# Side-chain swaps in a minibinder for an Oceanospirillaceae protein

The target is a cytoplasmic protein from Oceanospirillaceae, or possibly one domain of it: MQIDDAPDEGVIAIPYERLDKATLDAIAEDFVTREGTDYGDVEYSLQDKIAQVIEQLRRGEATLLYDPVQQTCHIQLTATLRQFGWQP

The starting design is a 93-residue helical minibinder: DEEEDEEEEERILILLEFFEKAAQRFEALLEREEEDDDDFVRDEIRKVARRLIIQYRILRSLAKHSDDGYLRRIFDRLDGKFEEYIERFEKRR

Folding the sequences together gives this model.
């Protein structure tokens, strides 16, 4: 129930600003590709989606998390995390 | 500032433990593929390898900002292991 919609208690916040650019780009690419949140049209390039995600991190609108159960990174809207009571 | 540094070092150690678990899964998948080469196992290997590479790069980036000699020694040992995994993954391309 809440587990599927809320971040797991064991997720680990990663300070994206300490990551080098190549690493952050790789994380964003994996996230965008894995989520399958494309619009099915070709107007949005992979590079455009990656840049959008990184900009959301820069603005504080999103938070970078590591999920040890799924063994992958997630990028979650910060407001959504706070709605479920998660604090960084 | 010292409290934040201690939290960062603890985070690195926790991520290290999870990296080692992910590496064990990767190794197990490679062994299964040698026995049973099907599309599901190949797809899983690609996903796990990509994520393992990302996990390692995160750890190296975070450790680069730490002056802790203990962490540095741990990562010196891990670099050799990681290169072995990368070579095994790339040889399968």
């Amino acid at each position: 129930m809440q587990i599927d919609d809320a971040p797991d208690e064991g997720v680990i916040a990663i300070p994206y600003e300490r990551l080098d650019k190549a690493t952050l780009d790789a994380i964003a690419e994996d996230f965008v590709t894995r989520e399958g949140t494309d619009y099915g049209d070709v107007e949005y390039s992979l590079q455009d989606k990656i840049a959008q995600v990184i900009e959301q991190l820069r603005r504080g609108e999103a938070t970078l998390l590591y999920d040890p159960v799924q063994q992958t990174c997630h990028i979650q809207l910060t407001a959504t995390l706070r709605q479920f009571g998660w604090q960084p | 500032d010292e409290e934040e540094d201690e939290e960062e070092e603890e985070r690195i150690l926790i991520l290290l433990e999870f990296f080692e678990k992910a590496a064990q899964r990767f190794e197990a998948l490679l062994e299964r593929e040698e026995e049973d080469d099907d599309d599901f196992v190949r797809d899983e290997i690609r996903k796990v390898a990509r994520r393992l590479i990302i996990q390692y790069r995160i750890l190296r980036s975070l450790a680069k900002h730490s002056d802790d000699g203990y962490l540095r020694r741990i990562f010196d040992r891990l670099d050799g292991k990681f290169e072995e995994y990368i070579e095994r993954f790339e040889k399968r391309r």

The site on the target includes a loop running from Ile12 to Pro15, then Arg18, Leu19 and Asp20, and a helix bearing Thr23, Ala26, Ile27 and Asp30. Alongside lie the strand residues Tyr66, Gln71 and Thr72, with Pro68 in a connecting loop. The binder meets this surface with helices 1 and 2.

All structures and binding outcomes here come from computation, not experiment. Each candidate makes one swap in the binder and is compared with the best design so far.

## The polar rim and outer surface

Problem: Is a gain, a loss or no change in binding predicted from Ser61Asn, on helix 2?

Solution: A gain. Serine rests against the target's Leu19. Asparagine keeps that contact and adds a hydrogen bond to the backbone of target Asp20, probably because its amide reaches farther than the serine hydroxyl. The binder's Arg51 also gains a salt bridge to target Asp30. This candidate becomes the best design so far, and Asn61 is carried forward.

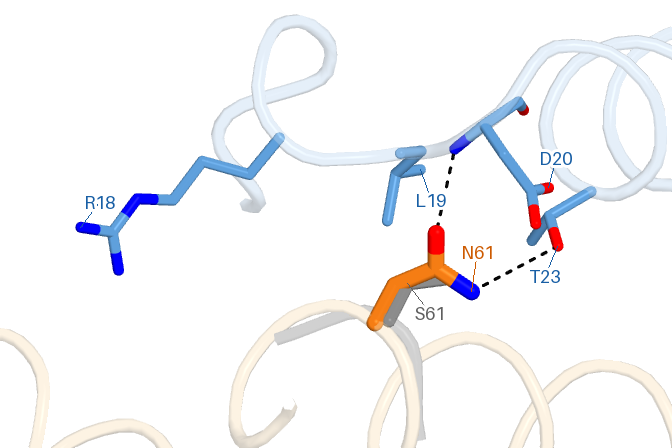
Ser61Asn beside target Arg18, Leu19, Asp20 and Thr23, with the old side chain in gray, the new one in orange and target residues in blue. Each close-up shows one of several predicted models, with close polar atoms joined by dashes; the text follows the consensus of the predictions, so the two can differ.

Problem: Is modelled binding preserved, improved or reduced following Glu8Phe, on helix 1?

Solution: Preserved. Glutamate lies against the target's Arg18 and forms a salt bridge with it. Phenylalanine gives up the charge pair but touches both Arg18 and Pro15, while the binder's Arg11 loses contact with that proline. The new nonpolar contact may offset these losses. Glu8 stays.

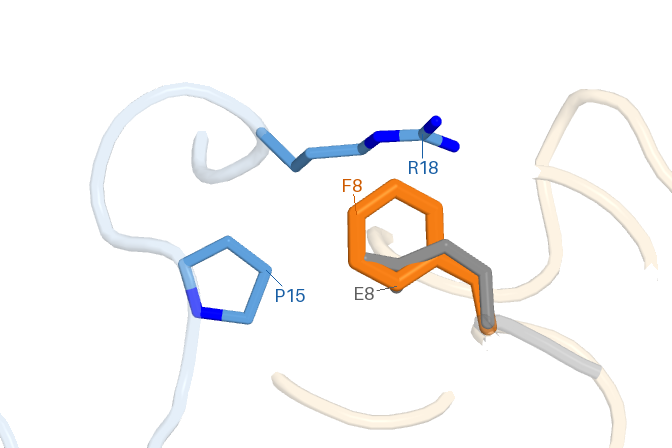
Glu8Phe with target Pro15 and Arg18.

Problem: Could you say whether, after Gln24Asp on helix 1, the binder is predicted to attach better?

Solution: No, about as before. Neither residue makes a lasting contact with the target, so the shorter, negatively charged side chain has no partner to gain or lose. Gln24 stays.

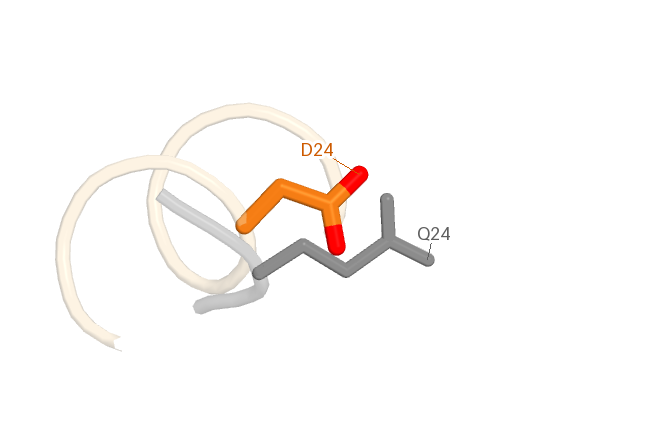
Gln24Asp, with no target residue near enough to draw.

Problem: Is Arg51Gln, on helix 2, expected to increase affinity for the target?

Solution: No; no change is expected. Arginine pairs with the target's Asp30 and leans on Thr72, but also sits near the like-charged Arg34. Glutamine keeps the Thr72 contact, hydrogen-bonds to Asp30 and removes that close pairing of positive charges. Meanwhile the binder's Arg50 takes up a salt bridge to Asp30, so the exchanges plausibly balance. Arg51 stays.

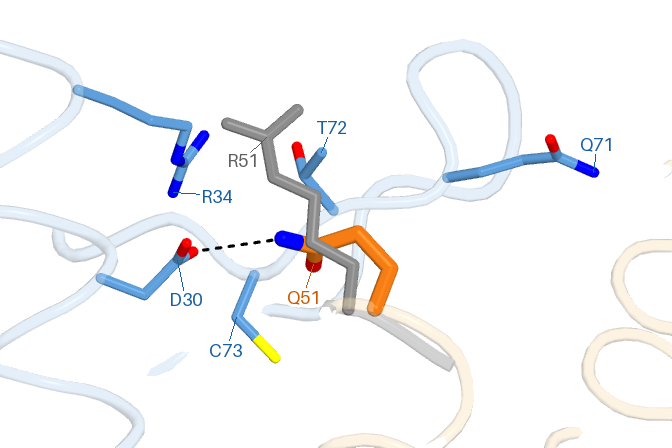
Arg51Gln among target Asp30, Arg34, Gln71, Thr72 and Cys73.

Problem: Does the model give a gain, a loss or no change from Lys91Arg, on helix 3?

Solution: No change. Both side chains are positive, and neither engages the target consistently. A salt bridge between binder Arg50 and target Asp30 appears here too, without a detectable benefit. Lys91 stays.

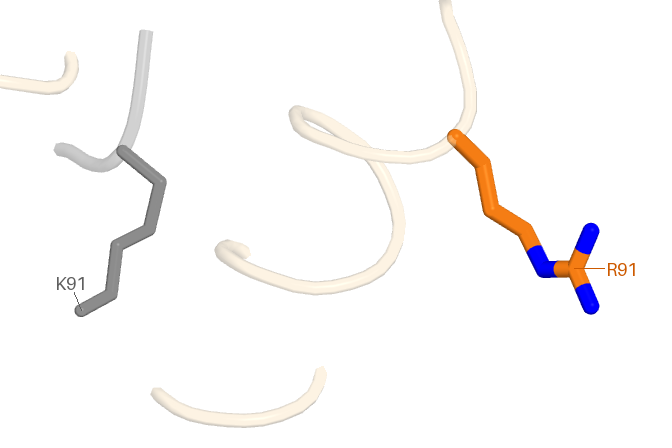
Lys91Arg, with the old binder laid onto the new pose and no target residue within drawing range.

## Around the target's Pro15, Pro68 and Gln71

Problem: Following Leu62Tyr, on helix 2, is predicted binding preserved, improved or reduced?

Solution: Reduced. Leucine sits against the target's Pro15 and Arg18. Tyrosine touches target Ile14, Arg18 and Leu19 and hydrogen-bonds to the Pro15 backbone, while the binder's Arg11 loses its contact with Pro15. The added contacts do not explain the decline, though a large, rigid ring may fit this loop less comfortably. Leu62 stays.

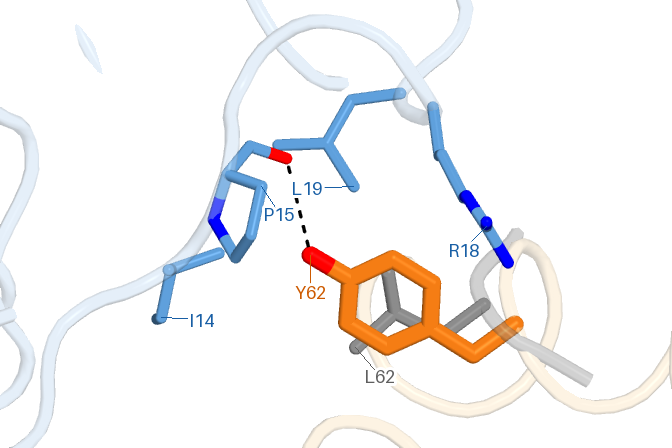
Leu62Tyr against target Ile14, Pro15, Arg18 and Leu19.

Problem: After Ala22Phe, on helix 1, should we expect the binder to attach better than before?

Solution: No, about as before. The binder's alanine only grazes target Gln71, whereas phenylalanine is long enough to lie against it. Elsewhere, the salt bridge between binder Glu8 and target Arg18 disappears. The extra contact brings no net benefit, and the swap is not kept.

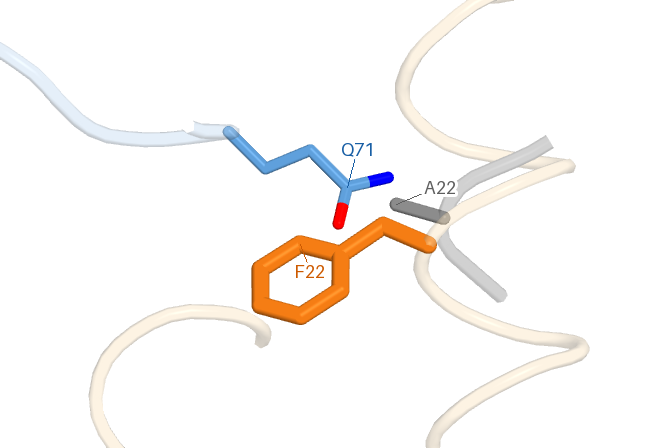
Ala22Phe next to target Gln71.

Problem: Is Ala22His, at the same binder position, expected to increase affinity?

Solution: No; no change is expected. Histidine also turns alanine's faint touch into real packing with target Gln71, and the binder's Arg51 adds a hydrogen bond to target Thr72. This smaller, more polar ring fares much like phenylalanine and is likewise set aside.

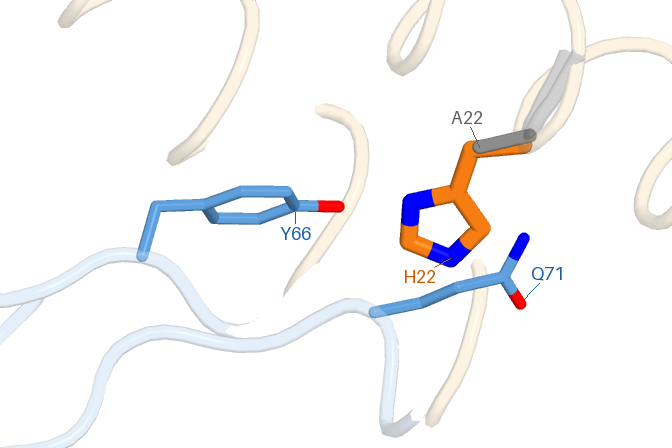
Ala22His near target Tyr66 and Gln71.

Problem: Gain, loss or no change in computed binding from Phe18Ala, on helix 1?

Solution: Loss. Phenylalanine spans the target's Ile12, Tyr66 and Pro68. Alanine still touches the last two and makes a backbone hydrogen bond to target Gln71, but no longer reaches Ile12. Nearby, binder Ile14 meets target Pro68. On helix 2, Arg50 pairs with target Asp30 and Ile58 loses target Leu19. A methyl group probably covers too little of this nonpolar patch for the rearrangement to compensate. Phe18 stays.

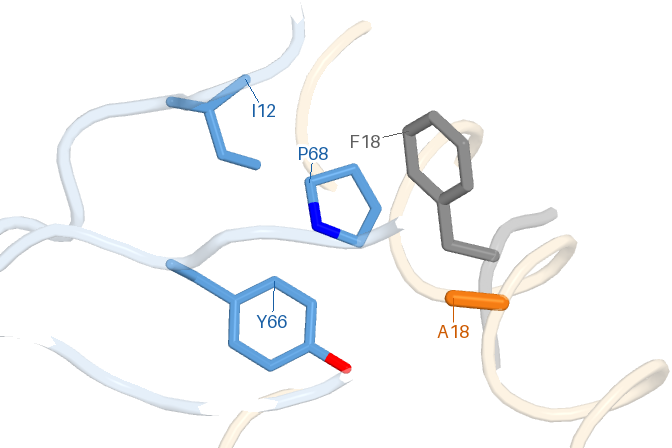
Phe18Ala facing target Ile12, Tyr66 and Pro68.

Problem: Is binding expected to be preserved, improved or reduced following Leu62Met, on helix 2?

Solution: Preserved. Methionine keeps leucine's contact with target Pro15 but lets go of Arg18. The binder's Arg11 loses Pro15, as it does with tyrosine, so that loss alone is unlikely to explain tyrosine's result. The position seems to accept a flexible nonpolar chain of roughly leucine's size. Leu62 stays.

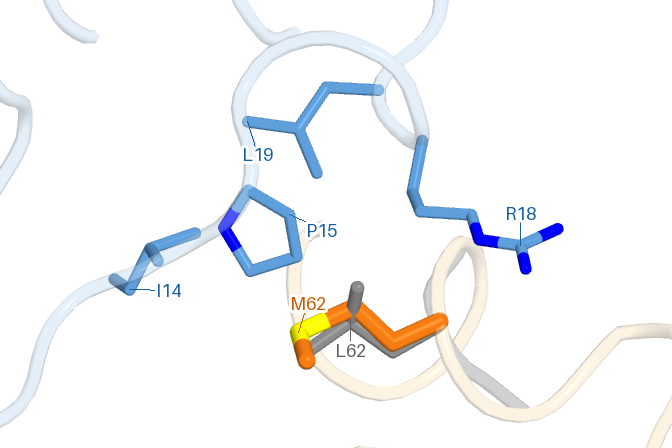
Leu62Met beside target Ile14, Pro15, Arg18 and Leu19.

## The centre of the site and its Arg18 edge

Problem: Could you say whether Gln55Arg, on helix 2, makes the binder attach better in the prediction?

Solution: No, it attaches less well. Glutamine both lies against and hydrogen-bonds to the target's Tyr66. Arginine keeps the packing but loses that bond, reaching on to touch target Gln71 and Thr72 and hydrogen-bond to the backbone of the first and to the second. The binder's Arg57 also loses target Thr23. A neutral amide matched to Tyr66 seems worth more than the wider contacts of a long, charged chain. Gln55 stays.

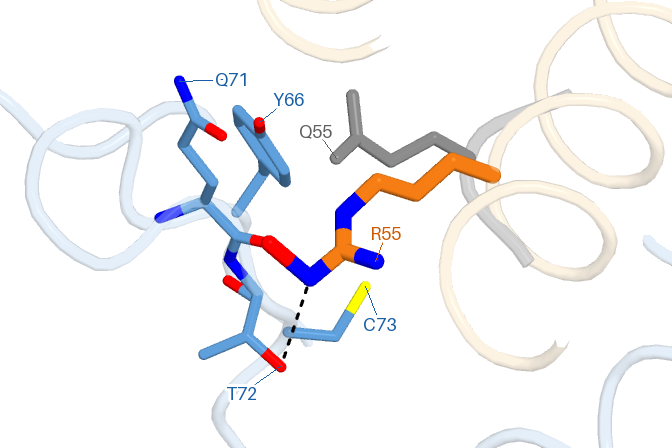
Gln55Arg with target Tyr66, Gln71, Thr72 and Cys73.

Problem: Is an increase in affinity expected from Leu15Lys, on helix 1?

Solution: No; a large decrease is expected. Leucine nestles against the target's Ile12 and Tyr66. With lysine, the binder cannot be placed reliably on the target, so there are no new contacts to interpret. The likely cause is the cost of pulling a charged group out of water into a hydrophobic patch. Leu15 stays.

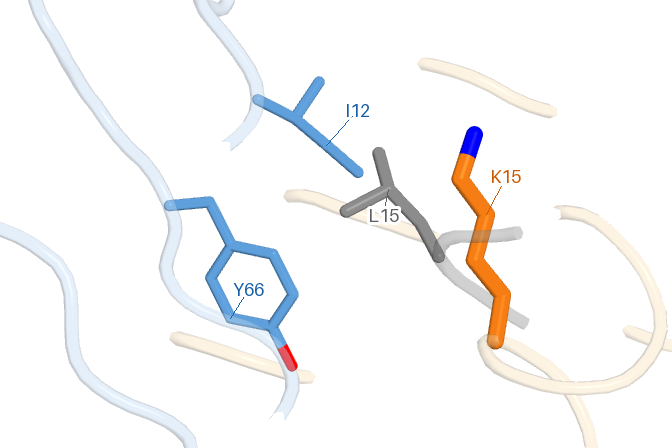
Leu15Lys with target Ile12 and Tyr66.

Problem: Is a gain, a loss or no change predicted from Glu8Asp, on helix 1?

Solution: No change. Aspartate, one carbon shorter, keeps the salt bridge to the target's Arg18 but no longer packs along it. Together with the phenylalanine result, this suggests a forgiving edge position. Glu8 stays.

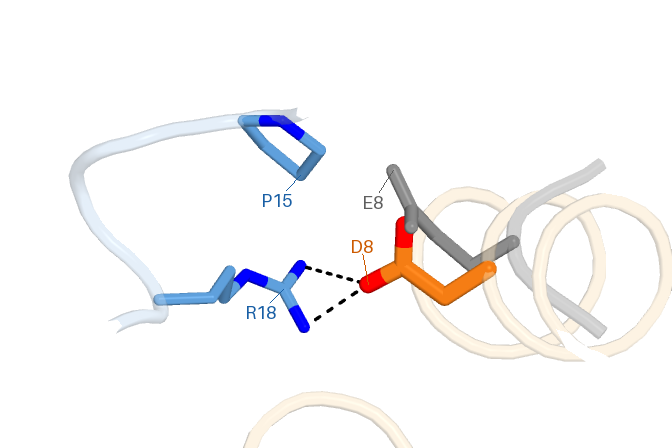
Glu8Asp near target Pro15 and Arg18.

Problem: Is modelled binding preserved, improved or reduced following Ile58Phe, on helix 2?

Solution: Greatly reduced. Isoleucine fits among the target's Ile14, Leu19 and Ile27. With phenylalanine, no trustworthy arrangement of the complex emerges. Both residues are hydrophobic, so shape is the probable cause: this pocket may have no room for a broad, flat ring. Ile58 stays.

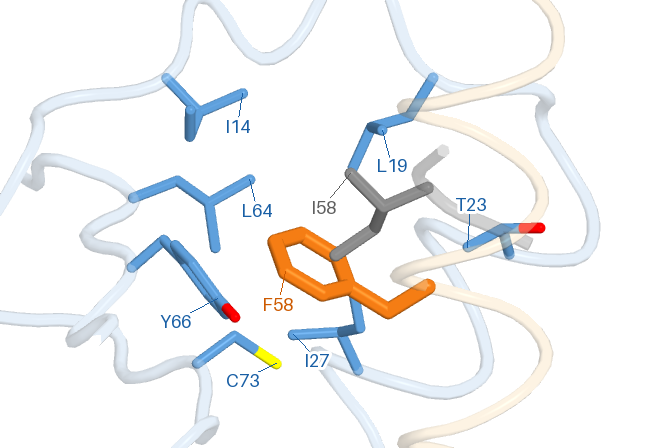
Ile58Phe amid target Ile14, Leu19, Thr23, Ile27, Leu64, Tyr66 and Cys73.

## The flanks of binder helices 1 and 2

Problem: After Lys64Arg, on helix 2, is the binder predicted to attach better than before?

Solution: No, about as before. Lysine has no consistent partner, while arginine hydrogen-bonds to the backbone of the target's Arg18. At the rim, such a bond may do little more than replace one to water. Lys64 stays.

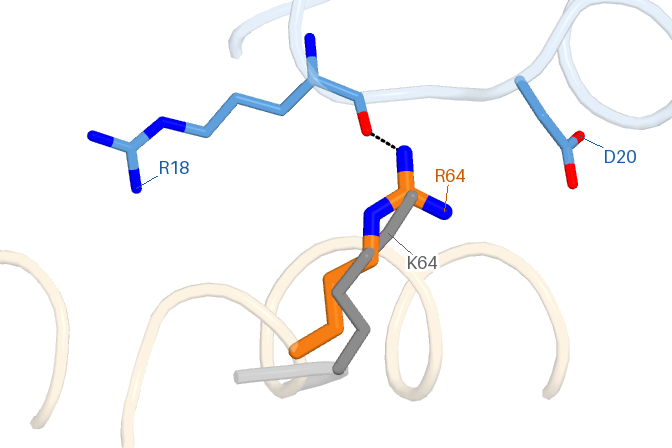
Lys64Arg near target Arg18 and Asp20.

Problem: Is Ala22Leu, on helix 1, expected to increase affinity for the target?

Solution: Yes, an increase is expected. Leucine settles against target Gln71, which alanine scarcely reaches. The binder's Arg51 gains a hydrogen bond to target Thr72, while its Arg11 and Phe18 lose contact with target Ile12. Phenylalanine and histidine reach Gln71 too, and the histidine candidate has the same Thr72 bond, so contacts alone do not explain the gain. A branched aliphatic chain may simply fit better than a ring. Leu22 joins Asn61 in the best design so far.

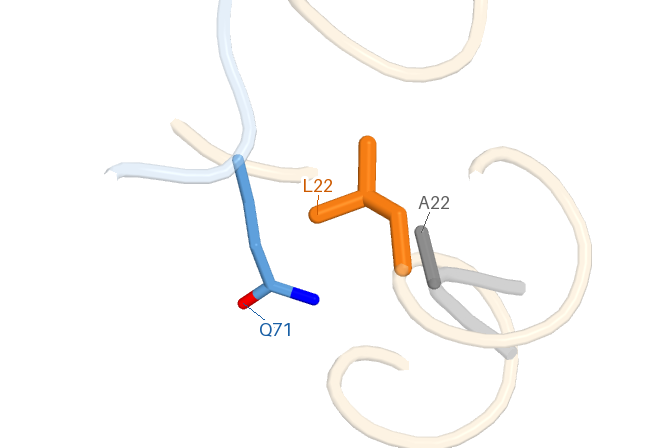
Ala22Leu next to target Gln71.

Problem: Gain, loss or no change in predicted binding from Ile54His, on helix 2?

Solution: Loss. Both residues lie against the target's Ala26, Ile27 and Asp30. With histidine, however, the binder's Arg51 gives up its bonds to target Asp30 and Thr72 and bonds to the Gln70 backbone instead, while binder Arg11 regains target Ile12. The polar ring probably suits the nonpolar Ala26 and Ile27 less well, and may disturb its neighbour Arg51. Ile54 stays.

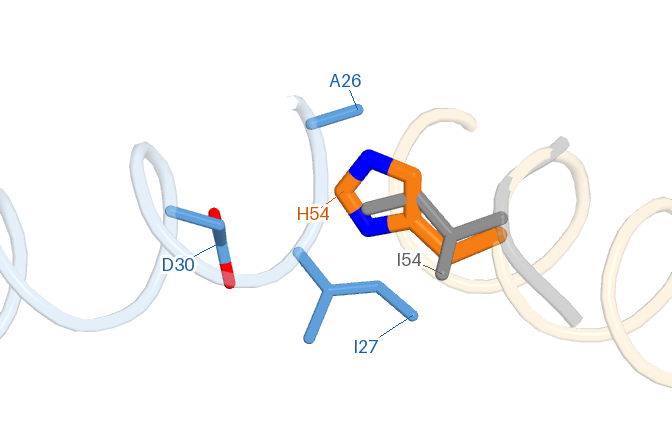
Ile54His against target Ala26, Ile27 and Asp30.

## The whole interface

The best design overall carries Ser61Asn and Ala22Leu. It is predicted to bind far better than the starting design, and its interface is modelled with confidence.

Its sequence is: DEEEDEEEEERILILLEFFEKLAQRFEALLEREEEDDDDFVRDEIRKVARRLIIQYRILRNLAKHSDDGYLRRIFDRLDGKFEEYIERFEKRR

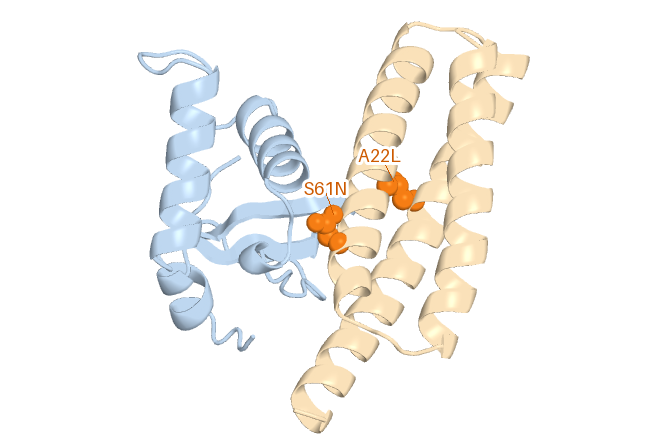
The final complex, with the target in pale blue, the binder in pale orange and the side chains that differ from the start as orange spheres.

The predictions favor a closely fitted hydrophobic centre. On the binder, that means Leu15 against target Ile12 and Tyr66, Ile58 among target Ile14, Leu19 and Ile27, and a large ring at position 18 over target Tyr66 and Pro68. Around these, they favor isoleucine at 54, leucine or methionine at 62, and leucine at 22 to meet target Gln71.

The preferred polar contacts come from neutral amides: binder Gln55 to target Tyr66, and binder Asn61 to the target's Asp20 backbone. Binder positions 8, 24, 51, 64 and 91 tolerate the swaps tried there without a predicted gain.

The swaps the predictions most strongly disfavor are a charged lysine at binder position 15 and a bulky phenylalanine at 58. They also argue against shrinking 18 to alanine, and against histidine at 54, arginine at 55 and tyrosine at 62. On this target, a side chain of suitable size and polarity appears to matter more than one that touches more residues.